Biochemist: An arginine followed by two prolines marks one loop of the site on our target, a YopX protein domain-containing protein from Pseudomonas.

The target sequence is: MKNQDKTIRKLATQRVASIFNTPIDTFNESSVFGRDLKATRPPGLFRKNEYDVIEGDILDVCTREKYKSIIAGKLTIYTVGDYCNHMIEYYKANPKDVVKTLKADSLDPDLG

The starting antibody Fv is: VH: EVQLVESGGGLIQPGGSLRLSCVVSGFTYERDKMSWIRQAPGKGLEWVSVIELVFPPIYADSVKGRFTISRDSSQNTLYLQMNSLRAEDTAVYYCARNNGVFDAWGQGTLVTVSS VL: DIQMTQSPSPLSASVGDRVTITCQASQDIDIFVNWYQQKPGKAPKLLIHDASNLEAGVPSRFSGSGSGTDFTFTISSLQPEDIATYYCQQDLEYPYTFGGGTKVEIK

The predicted pose of the binder on its target:
């Protein structure tokens, strides 16, 4: 449903704004992770950075079979729009995981 | 107990292509980032490329458009496809685990580009 | 791109000497520098991460310090097995870049 997709897109955009600690109006769906939304520290073992959190969000909503596809290098997230579309796609299969990942205290019951 | 083993190096003429492989064992391959780093004979280290799980690969400007990094997690293998090879690509190529630092390296495979 | 300038470029010292290698970044990189040792014919080995954190199993004679743009790597008492080339490397942003290396030799 278009209304459901719009709600998930809004929540996903809010999640990205929260991760990068920036106002939601400083970026849009064409904004590129790395170029336009930059981490404040290197990625790595010792402390997760903003890119690591985005990666975790993507992985946390996947089915087990899709997770294997990601590890095989078949998924690429470039923009904020790609992040949003991923959440919209996987809400259909894993609605509870998407709600949990986006830190939504409550979703509209119409989302399911 | 982490092991990284490169292969596929050799002698190639300028303009040629080679595909390097890196077989990974001894650790969980689920979320690790992997890089290729090269070292020309008698020279220093140069980072070449990184592959991440969900973000696009990133390349050094010197190889962008000519080299492609990829992985096959079912075979625990990292690849570097090198096209349009040049004399300046002559180096020992290392694969390395990129967990914020390069804490595990392979032994390297030599690529020589010479006519 | 962040340039890493390493000095001295070759270094000769006697066993027991205190050896100091410096690395300068072209911009502020906080503490995000790592130090590697490469012995002839071998792959590099990580010794120090984040300017000063010694890796497990690395002898205590190795140390690092610095922040911002100026970083120092020290061997407090040079041993024969420390003959190697040492590299600094920044990992704040891509492309990751290495210093030119310092080859340490025994007089």
């Amino acid at each position: 449903m278009k209304n459901q997709d719009k709600t998930i897109r809004k929540l996903a955009t809010q999640r990205v704004a929260s991760i990068f600690n920036t106002p939601i109006d400083t970026f849009n769906e064409s904004s590129v992770f790395g170029r336009d939304l930059k981490a404040t520290r290197p990625p790595g073992l010792f402390r997760k950075n903003e890119y690591d959190v985005i990666e975790g969000d993507i992985l946390d909503v996947c089915t087990r079979e899709k997770y294997k596809s990601i590890i095989a290098g078949k998924l690429t997230i470039y923009t904020v729009g790609d992040y949003c579309n991923h959440m919209i796609e996987y809400y259909k299969a894993n609605p509870k995981d998407v709600v949990k990942t986006l830190k939504a205290d409550s979703l509209d019951p119409d989302l399911g | 107990e982490v092991q990284l083993v490169e292969s596929g190096g050799g002698l190639i003429q300028p303009g040629g292509s080679l595909r390097l492989s890196c077989v990974v064992s001894g650790f969980t391959y689920e979320r690790d980032k992997m890089s290729w780093i090269r070292q020309a004979p008698g020279k220093g280290l140069e980072w070449v490329s990184v592959i991440e799980l969900v973000f696009p690969p990133i390349y050094a400007d010197s190889v962008k458009g000519r080299f492609t990094i990829s992985r096959d997690s079912s075979q625990n293998t990292l690849y570097l496809q090198m096209n349009s090879l040049r004399a300046e690509d002559t180096a020992v190529y290392y694969c390395a685990r990129n967990n914020g630092v390069f804490d595990a390296w392979g032994q390297g495979t030599l690529v020589t580009v010479s006519s | 791109d962040i340039q890493m300038t390493q000095s001295p470029s070759p270094l000769s010292a006697s066993v027991g000497d205190r050896v100091t290698i410096t690395c300068q970044a072209s911009q502020d990189i906080d503490i995000f520098v790592n130090w590697y040792q490469q012995k002839p014919g071998k792959a590099p080995k990580l010794l120090i991460h984040d300017a000063s954190n010694l890796e497990a199993g690395v002898p205590s004679r190795f140390s690092g310090s610095g922040s911002g743009t100026d970083f120092t790597f020290t061997i407090s008492s040079l041993q024969p097995e420390d003959i190697a080339t040492y590299y600094c490397q920044q990992d704040l942003e891509y492309p990751y870049t290495f210093g030119g290396g310092t080859k340490v030799e025994i007089k």

HC and LC denote its heavy and light chains, each numbered sequentially. What is our evidence?

Structural biologist: Every structure and every verdict on binding is computed, not measured. Each variant is built on, and compared with, the best so far, which we call the working design.

Biochemist: Take HC L53E with HC V54E, in CDR-H2. What do the original residues touch?

Structural biologist: HC L53 rests against target E55, L59, I70 and I71. HC V54 meets target E55, I58 and L59, and its backbone hydrogen-bonds to that of I77. The variant is a far poorer predicted binder, with no reliable placement. Carboxylates probably suit neither this greasy surface nor the nearby acid.

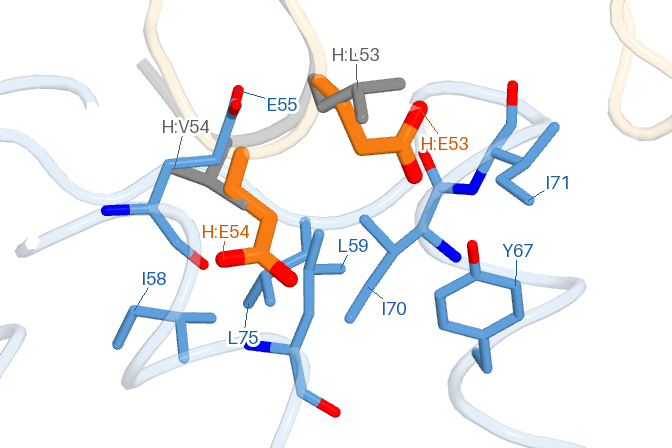
HC L53E and V54E laid onto the earlier pose near target E55, I58, L59 and I70, with old side chains gray, new ones orange and target residues blue. Only one of the repeated predictions is pictured each time, with dashes for its possible hydrogen bonds; the text goes by what most predictions agree on, which may be fewer bonds.

Biochemist: What about HC R31Y, HC P56E and LC D91E?

Structural biologist: HC R31 pairs with target D60, touches L59 and sits near the like-charged K48. HC P56 lies on target Y78, and LC D91 on P42. Together the mutations are computed to be highly unfavorable. No trustworthy complex emerges, so the cause is unclear.

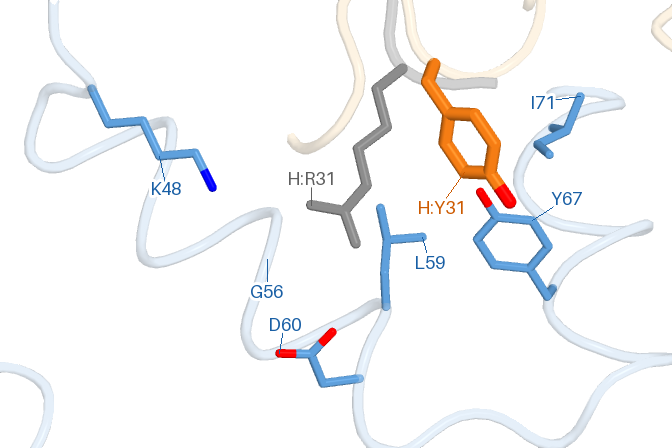
HC R31Y laid onto the earlier pose near target K48, L59 and D60.

Biochemist: And HC V54I alone, beside target E55, I58 and L59?

Structural biologist: It is predicted to stabilize the complex and enters the working design. Isoleucine keeps the backbone bond and trades contact with target L59 for packing against I77. The extra carbon probably fills the hollow better, even though HC E30 loses its hydrogen bond to target Y67 and HC R31 its salt bridge to D60.

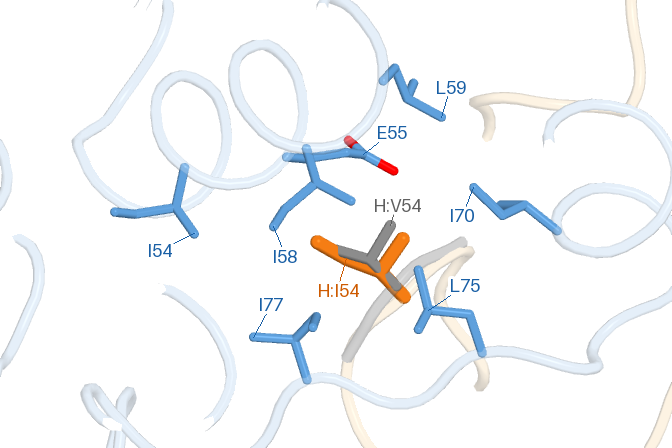
HC V54I among target E55, I58, L59 and I77.

Biochemist: How does HC I54H fare in that hollow of target E55, I58 and I77?

Structural biologist: It is far less likely to bind, by the model, and finds no dependable pose. A flat, polar ring may fit poorly where a branched hydrocarbon sits.

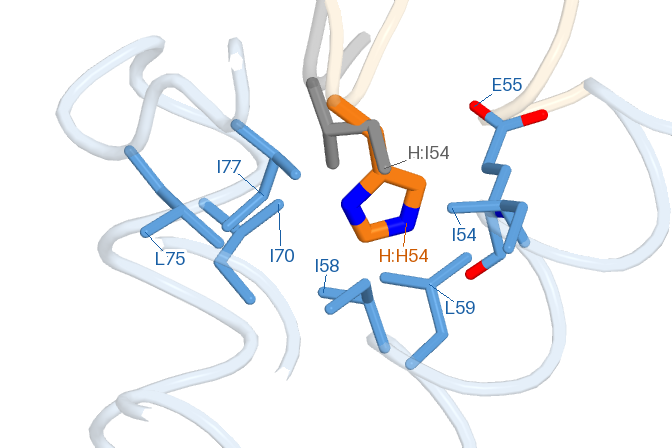
HC I54H laid onto the earlier pose near target E55, I58 and I77.

Biochemist: Suppose HC K33M accompanies HC I54V.

Structural biologist: HC K33, paired with target D52 at the start, now leans on P43, while HC I54 occupies its hollow. The pair is predicted to destabilize the complex greatly, leaving its geometry uncertain. Valine allows a pose in the starting design, so I suspect the lost lysine, though it is not tested alone.

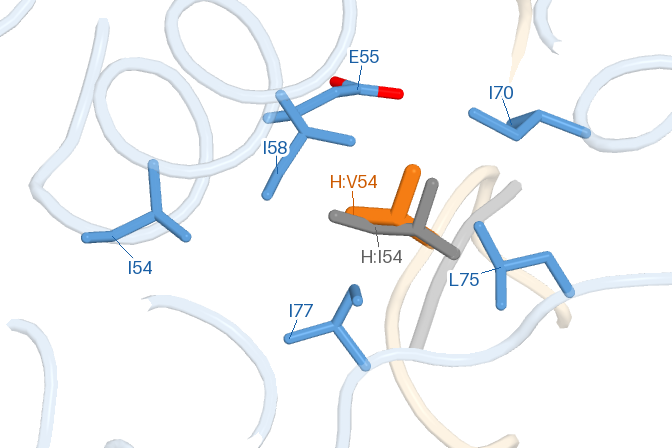
HC I54V near target E55, I58 and I77.

Biochemist: Next come HC E30A, HC G100Y and LC D91S.

Structural biologist: HC E30 contacts target I71, HC G100 in CDR-H3 grazes P43 and G44, and LC D91 lies against P42. This is a better predicted binder, and all three mutations carry forward. The tyrosine lies against target R41 and P42 and hydrogen-bonds to N49 and the R47 backbone. The serine hydrogen-bonds to target R41, including through backbone, while the alanine only brushes I71. HC R31 also pairs with target E55, although LC D50 loses its bridge to R47. A closer grip on the arginine loop plausibly helps, but the credit is shared.

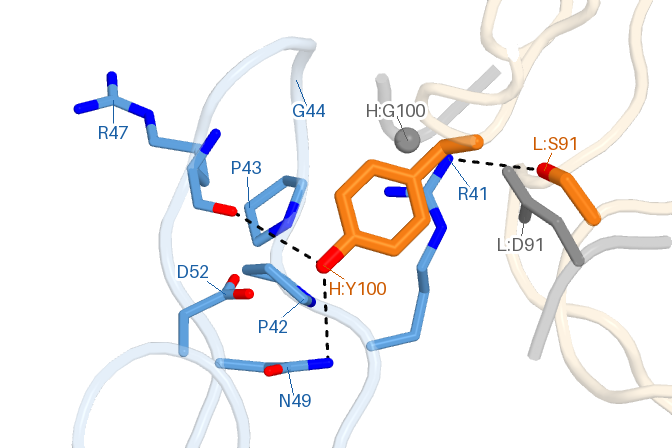
HC G100Y and LC D91S beside target R41, P42, R47 and N49.

Biochemist: HC F55Y adds a hydroxyl. Where does that ring sit?

Structural biologist: Against target F33, Y51 and I54. The mutation is computed to be strongly unfavorable. Tyrosine keeps those neighbors and even hydrogen-bonds to the target Y51 backbone, while the bridge from HC R31 to target E55 disappears. The contacts hardly explain so large a drop; burying a hydroxyl may be costly here.

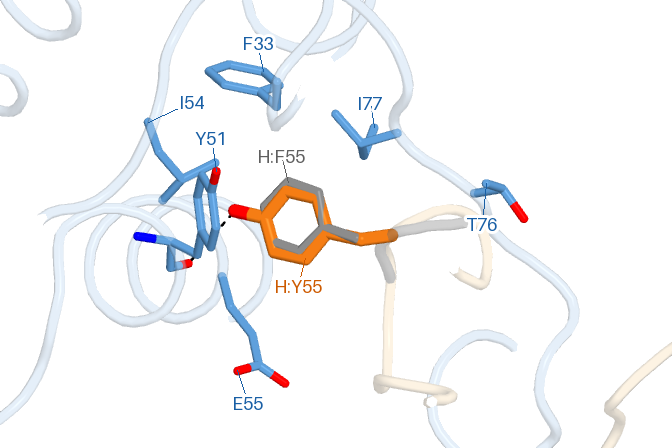
HC F55Y among target F33, Y51 and I54.

Biochemist: Then HC F55I with LC S91I, replacing that ring and the serine bonded to target R41?

Structural biologist: That variant is less likely to bind, by the model. HC I55 touches target F33, G34 and Y51 but not I54, and LC I91 merely skims R41. The neighboring HC I54 also loses its packing and backbone bond with target I77. Either mutation could be responsible.

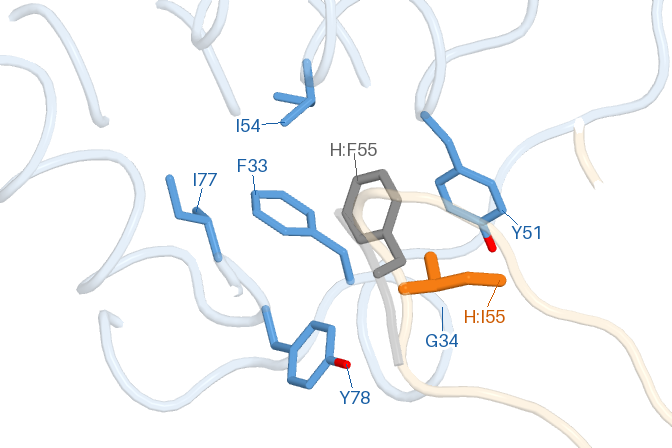
HC F55I near target F33, G34, Y51 and I54.

Biochemist: Consider HC P56K, HC Y100W and LC F32M.

Structural biologist: HC P56 rests on target T76 and Y78, HC Y100 engages R41, P42, R47 and N49, and LC F32 covers R41 through P43. The result is a much poorer predicted binder. Lysine retains only target Y78, methionine gives up P43, and tryptophan touches R41 and N49 without the tyrosine's hydrogen bonds. LC S91 loses its backbone bond to target R41 too. Several small losses may add up.

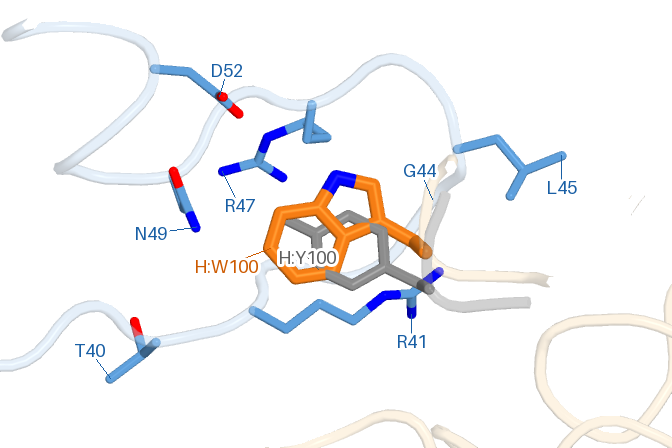
HC Y100W near target R41, R47 and N49.

Biochemist: What if HC Y100W comes with LC H49T instead?

Structural biologist: The tyrosine sits on the arginine loop as before, and the framework residue LC H49 contacts target L45. These mutations are predicted to destabilize the complex. Tryptophan now lies over target P42, P43 and G44, again without those hydrogen bonds, and threonine makes no lasting contact. The larger ring may not seat properly, but losing the histidine could matter too.

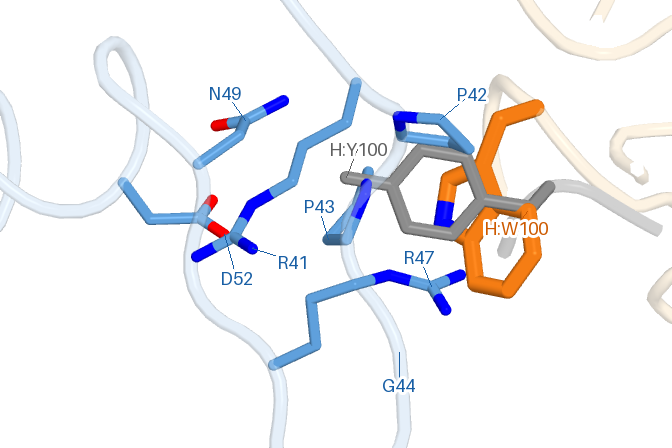
HC Y100W near target P42, P43 and G44.

Biochemist: How about HC K33R, HC L53A and HC N99D?

Structural biologist: HC K33 forms a salt bridge with target D52, HC L53 nestles against E55, I70 and I71, and HC N99 brushes L45 and F46. The combination is computed to be very unfavorable. Arginine preserves the bridge and aspartate meets target F46, but alanine scarcely reaches E55, I70 and L75. Lost leucine packing is a likely contributor, though it is not isolated.

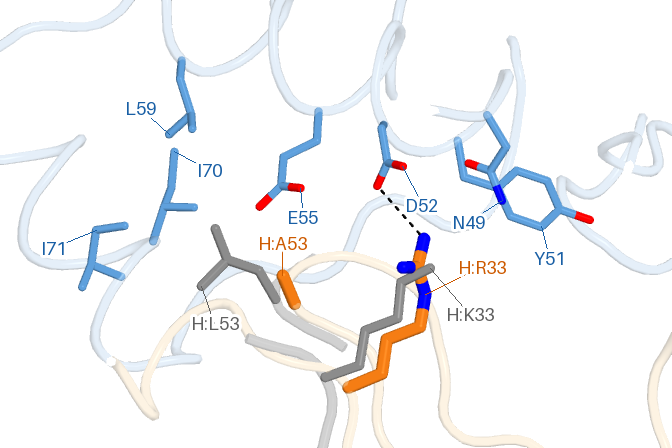
HC L53A and K33R near target D52, E55, I70 and I71.

Biochemist: Does HC I54Y suit the isoleucine's place against target E55, I58 and I77?

Structural biologist: By the model, it is much less likely to bind, and no credible pose results. Taken with histidine and glutamate, this suggests the hollow prefers a compact, nonpolar side chain.

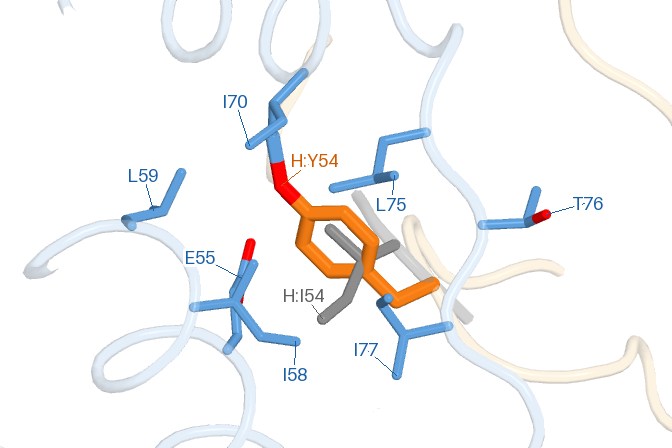
HC I54Y near target E55, I58 and I77.

Biochemist: HC D32A and LC E55Q each remove an acid. What do those acids touch?

Structural biologist: HC D32 has no consistent target contact, and LC E55 only grazes target L45. The pair is computed to be favorable and joins the working design. Neither replacement gains a contact. HC A30 settles against target I71, but it also does so in some poorer variants, so the contacts do not explain the gain.

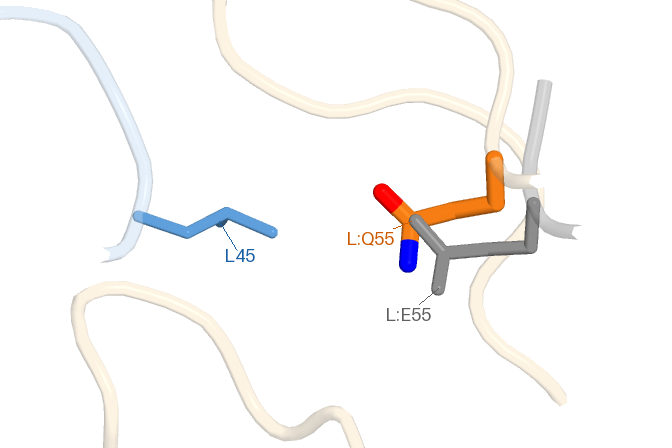
LC E55Q beside target L45.

Biochemist: And HC Y100F, where tyrosine covers target R41 and P42 and bonds to R47 and N49?

Structural biologist: It is an about equally good predicted binder, so the working design keeps tyrosine. Phenylalanine lies against target R41, P42 and N49 and makes a backbone hydrogen bond with R41. The ring seems to matter more than the hydroxyl.

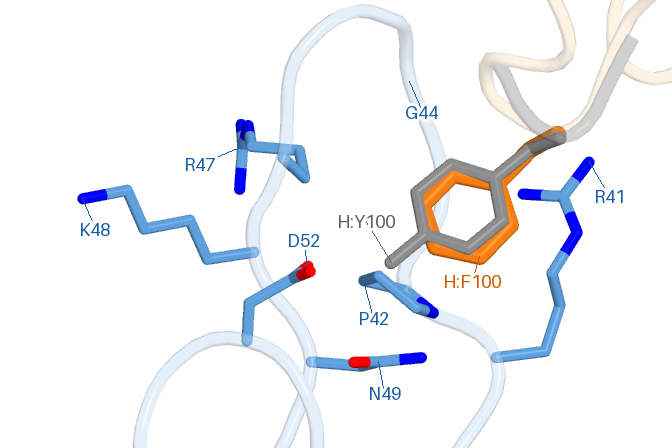
HC Y100F beside target R41, P42 and N49.

Biochemist: What happens with HC F55E and LC S91M?

Structural biologist: They replace the ring against target F33, Y51 and I54 and the serine bonded to R41. They are predicted to destabilize the complex severely, and the binder shifts. Glutamate lies by target F33, G34 and Y51, methionine just reaches P42, and HC I54 loses target I58 and its backbone bond to I77. Charge in a nonpolar pocket and lost serine bonds could both contribute.

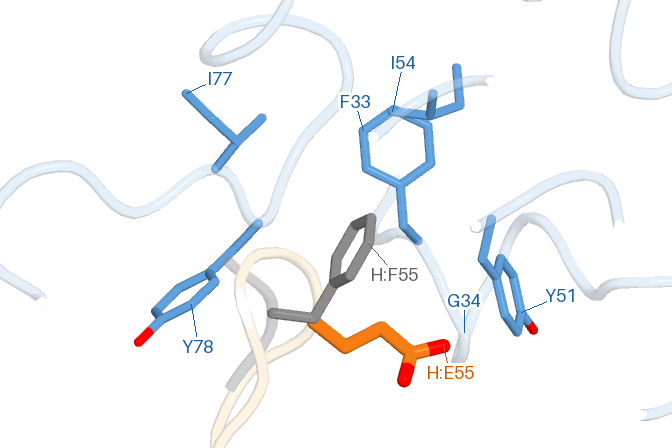
HC F55E near target F33, G34 and Y51.

Biochemist: Now take HC F55S, HC P56R and LC D50R.

Structural biologist: HC F55 fills that same pocket, and HC P56 rests on target T76 and Y78. LC D50 pairs with target R41 and hydrogen-bonds to the G44 backbone. This is a far poorer predicted binder, lacking a convincing pose. An emptied pocket and an arginine facing target R41 are both plausible causes.

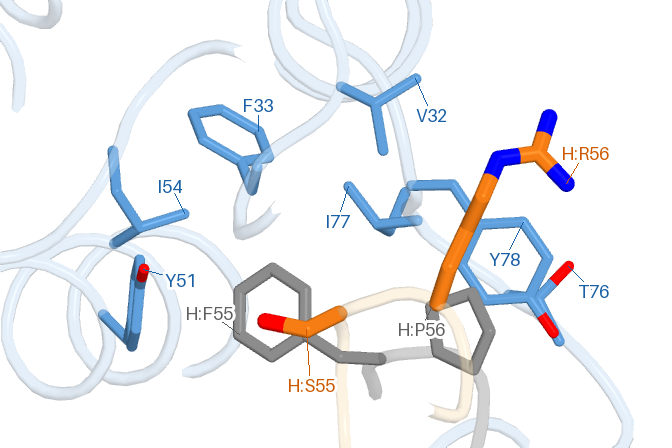
HC F55S and P56R near target F33, Y51, T76 and Y78.

Biochemist: And HC I54Y together with HC N99D?

Structural biologist: The isoleucine lies against target E55, I58 and I77, while the asparagine lightly touches L45 and F46. The outcome is computed to be highly unfavorable, with no settled placement. HC I54Y does this alone, so we learn little about the aspartate.

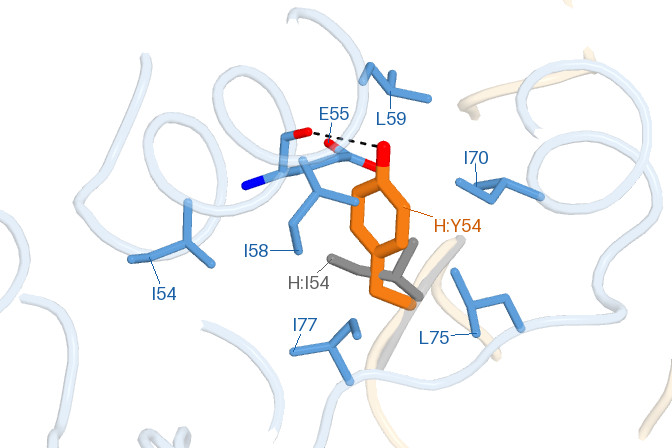
HC I54Y near target E55, I58, L59 and I77.

Biochemist: Which design comes out best overall?

Structural biologist: The one carrying HC E30A, D32A, V54I and G100Y with LC E55Q and D91S. It is a far better predicted binder than the start, with a confidently modelled interface.

Its sequence is: VH: EVQLVESGGGLIQPGGSLRLSCVVSGFTYARAKMSWIRQAPGKGLEWVSVIELIFPPIYADSVKGRFTISRDSSQNTLYLQMNSLRAEDTAVYYCARNNYVFDAWGQGTLVTVSS VL: DIQMTQSPSPLSASVGDRVTITCQASQDIDIFVNWYQQKPGKAPKLLIHDASNLQAGVPSRFSGSGSGTDFTFTISSLQPEDIATYYCQQSLEYPYTFGGGTKVEIK

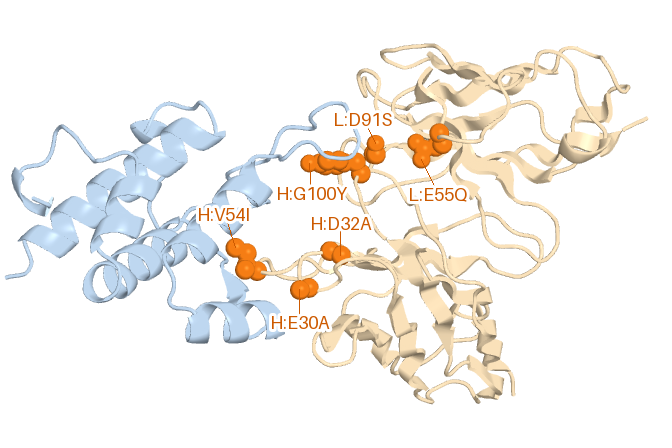
The whole final complex, with the target pale blue, the binder pale orange and side chains that differ from the start as orange spheres.

Biochemist: What does this target want from a binder?

Structural biologist: The predictions favor a nonpolar CDR-H2 against the target's helices and strand. That means leucine at HC 53 against target L59, I70 and I71, isoleucine at HC 54 with its backbone bonded to target I77, and phenylalanine at HC 55 against target F33, Y51 and I54. Proline at HC 56 covers target T76 and Y78, though it is never changed alone.

At the arginine loop, they favor tyrosine or phenylalanine at HC 100, accompanied by LC F32, a small hydrogen-bonding serine at LC 91 and an acid at LC 50 facing target R41. Basic side chains at HC 31 and 33 meet target E55 and D52. Apart from the ring swap at HC 100, support for these choices comes from combined mutations and modelled contacts.

They disfavor rings at HC 54 and even an added hydroxyl at HC 55. Variants that put acids into CDR-H2, shrink HC 53 or place tryptophan at HC 100 are also predicted to bind less well, though always alongside other mutations.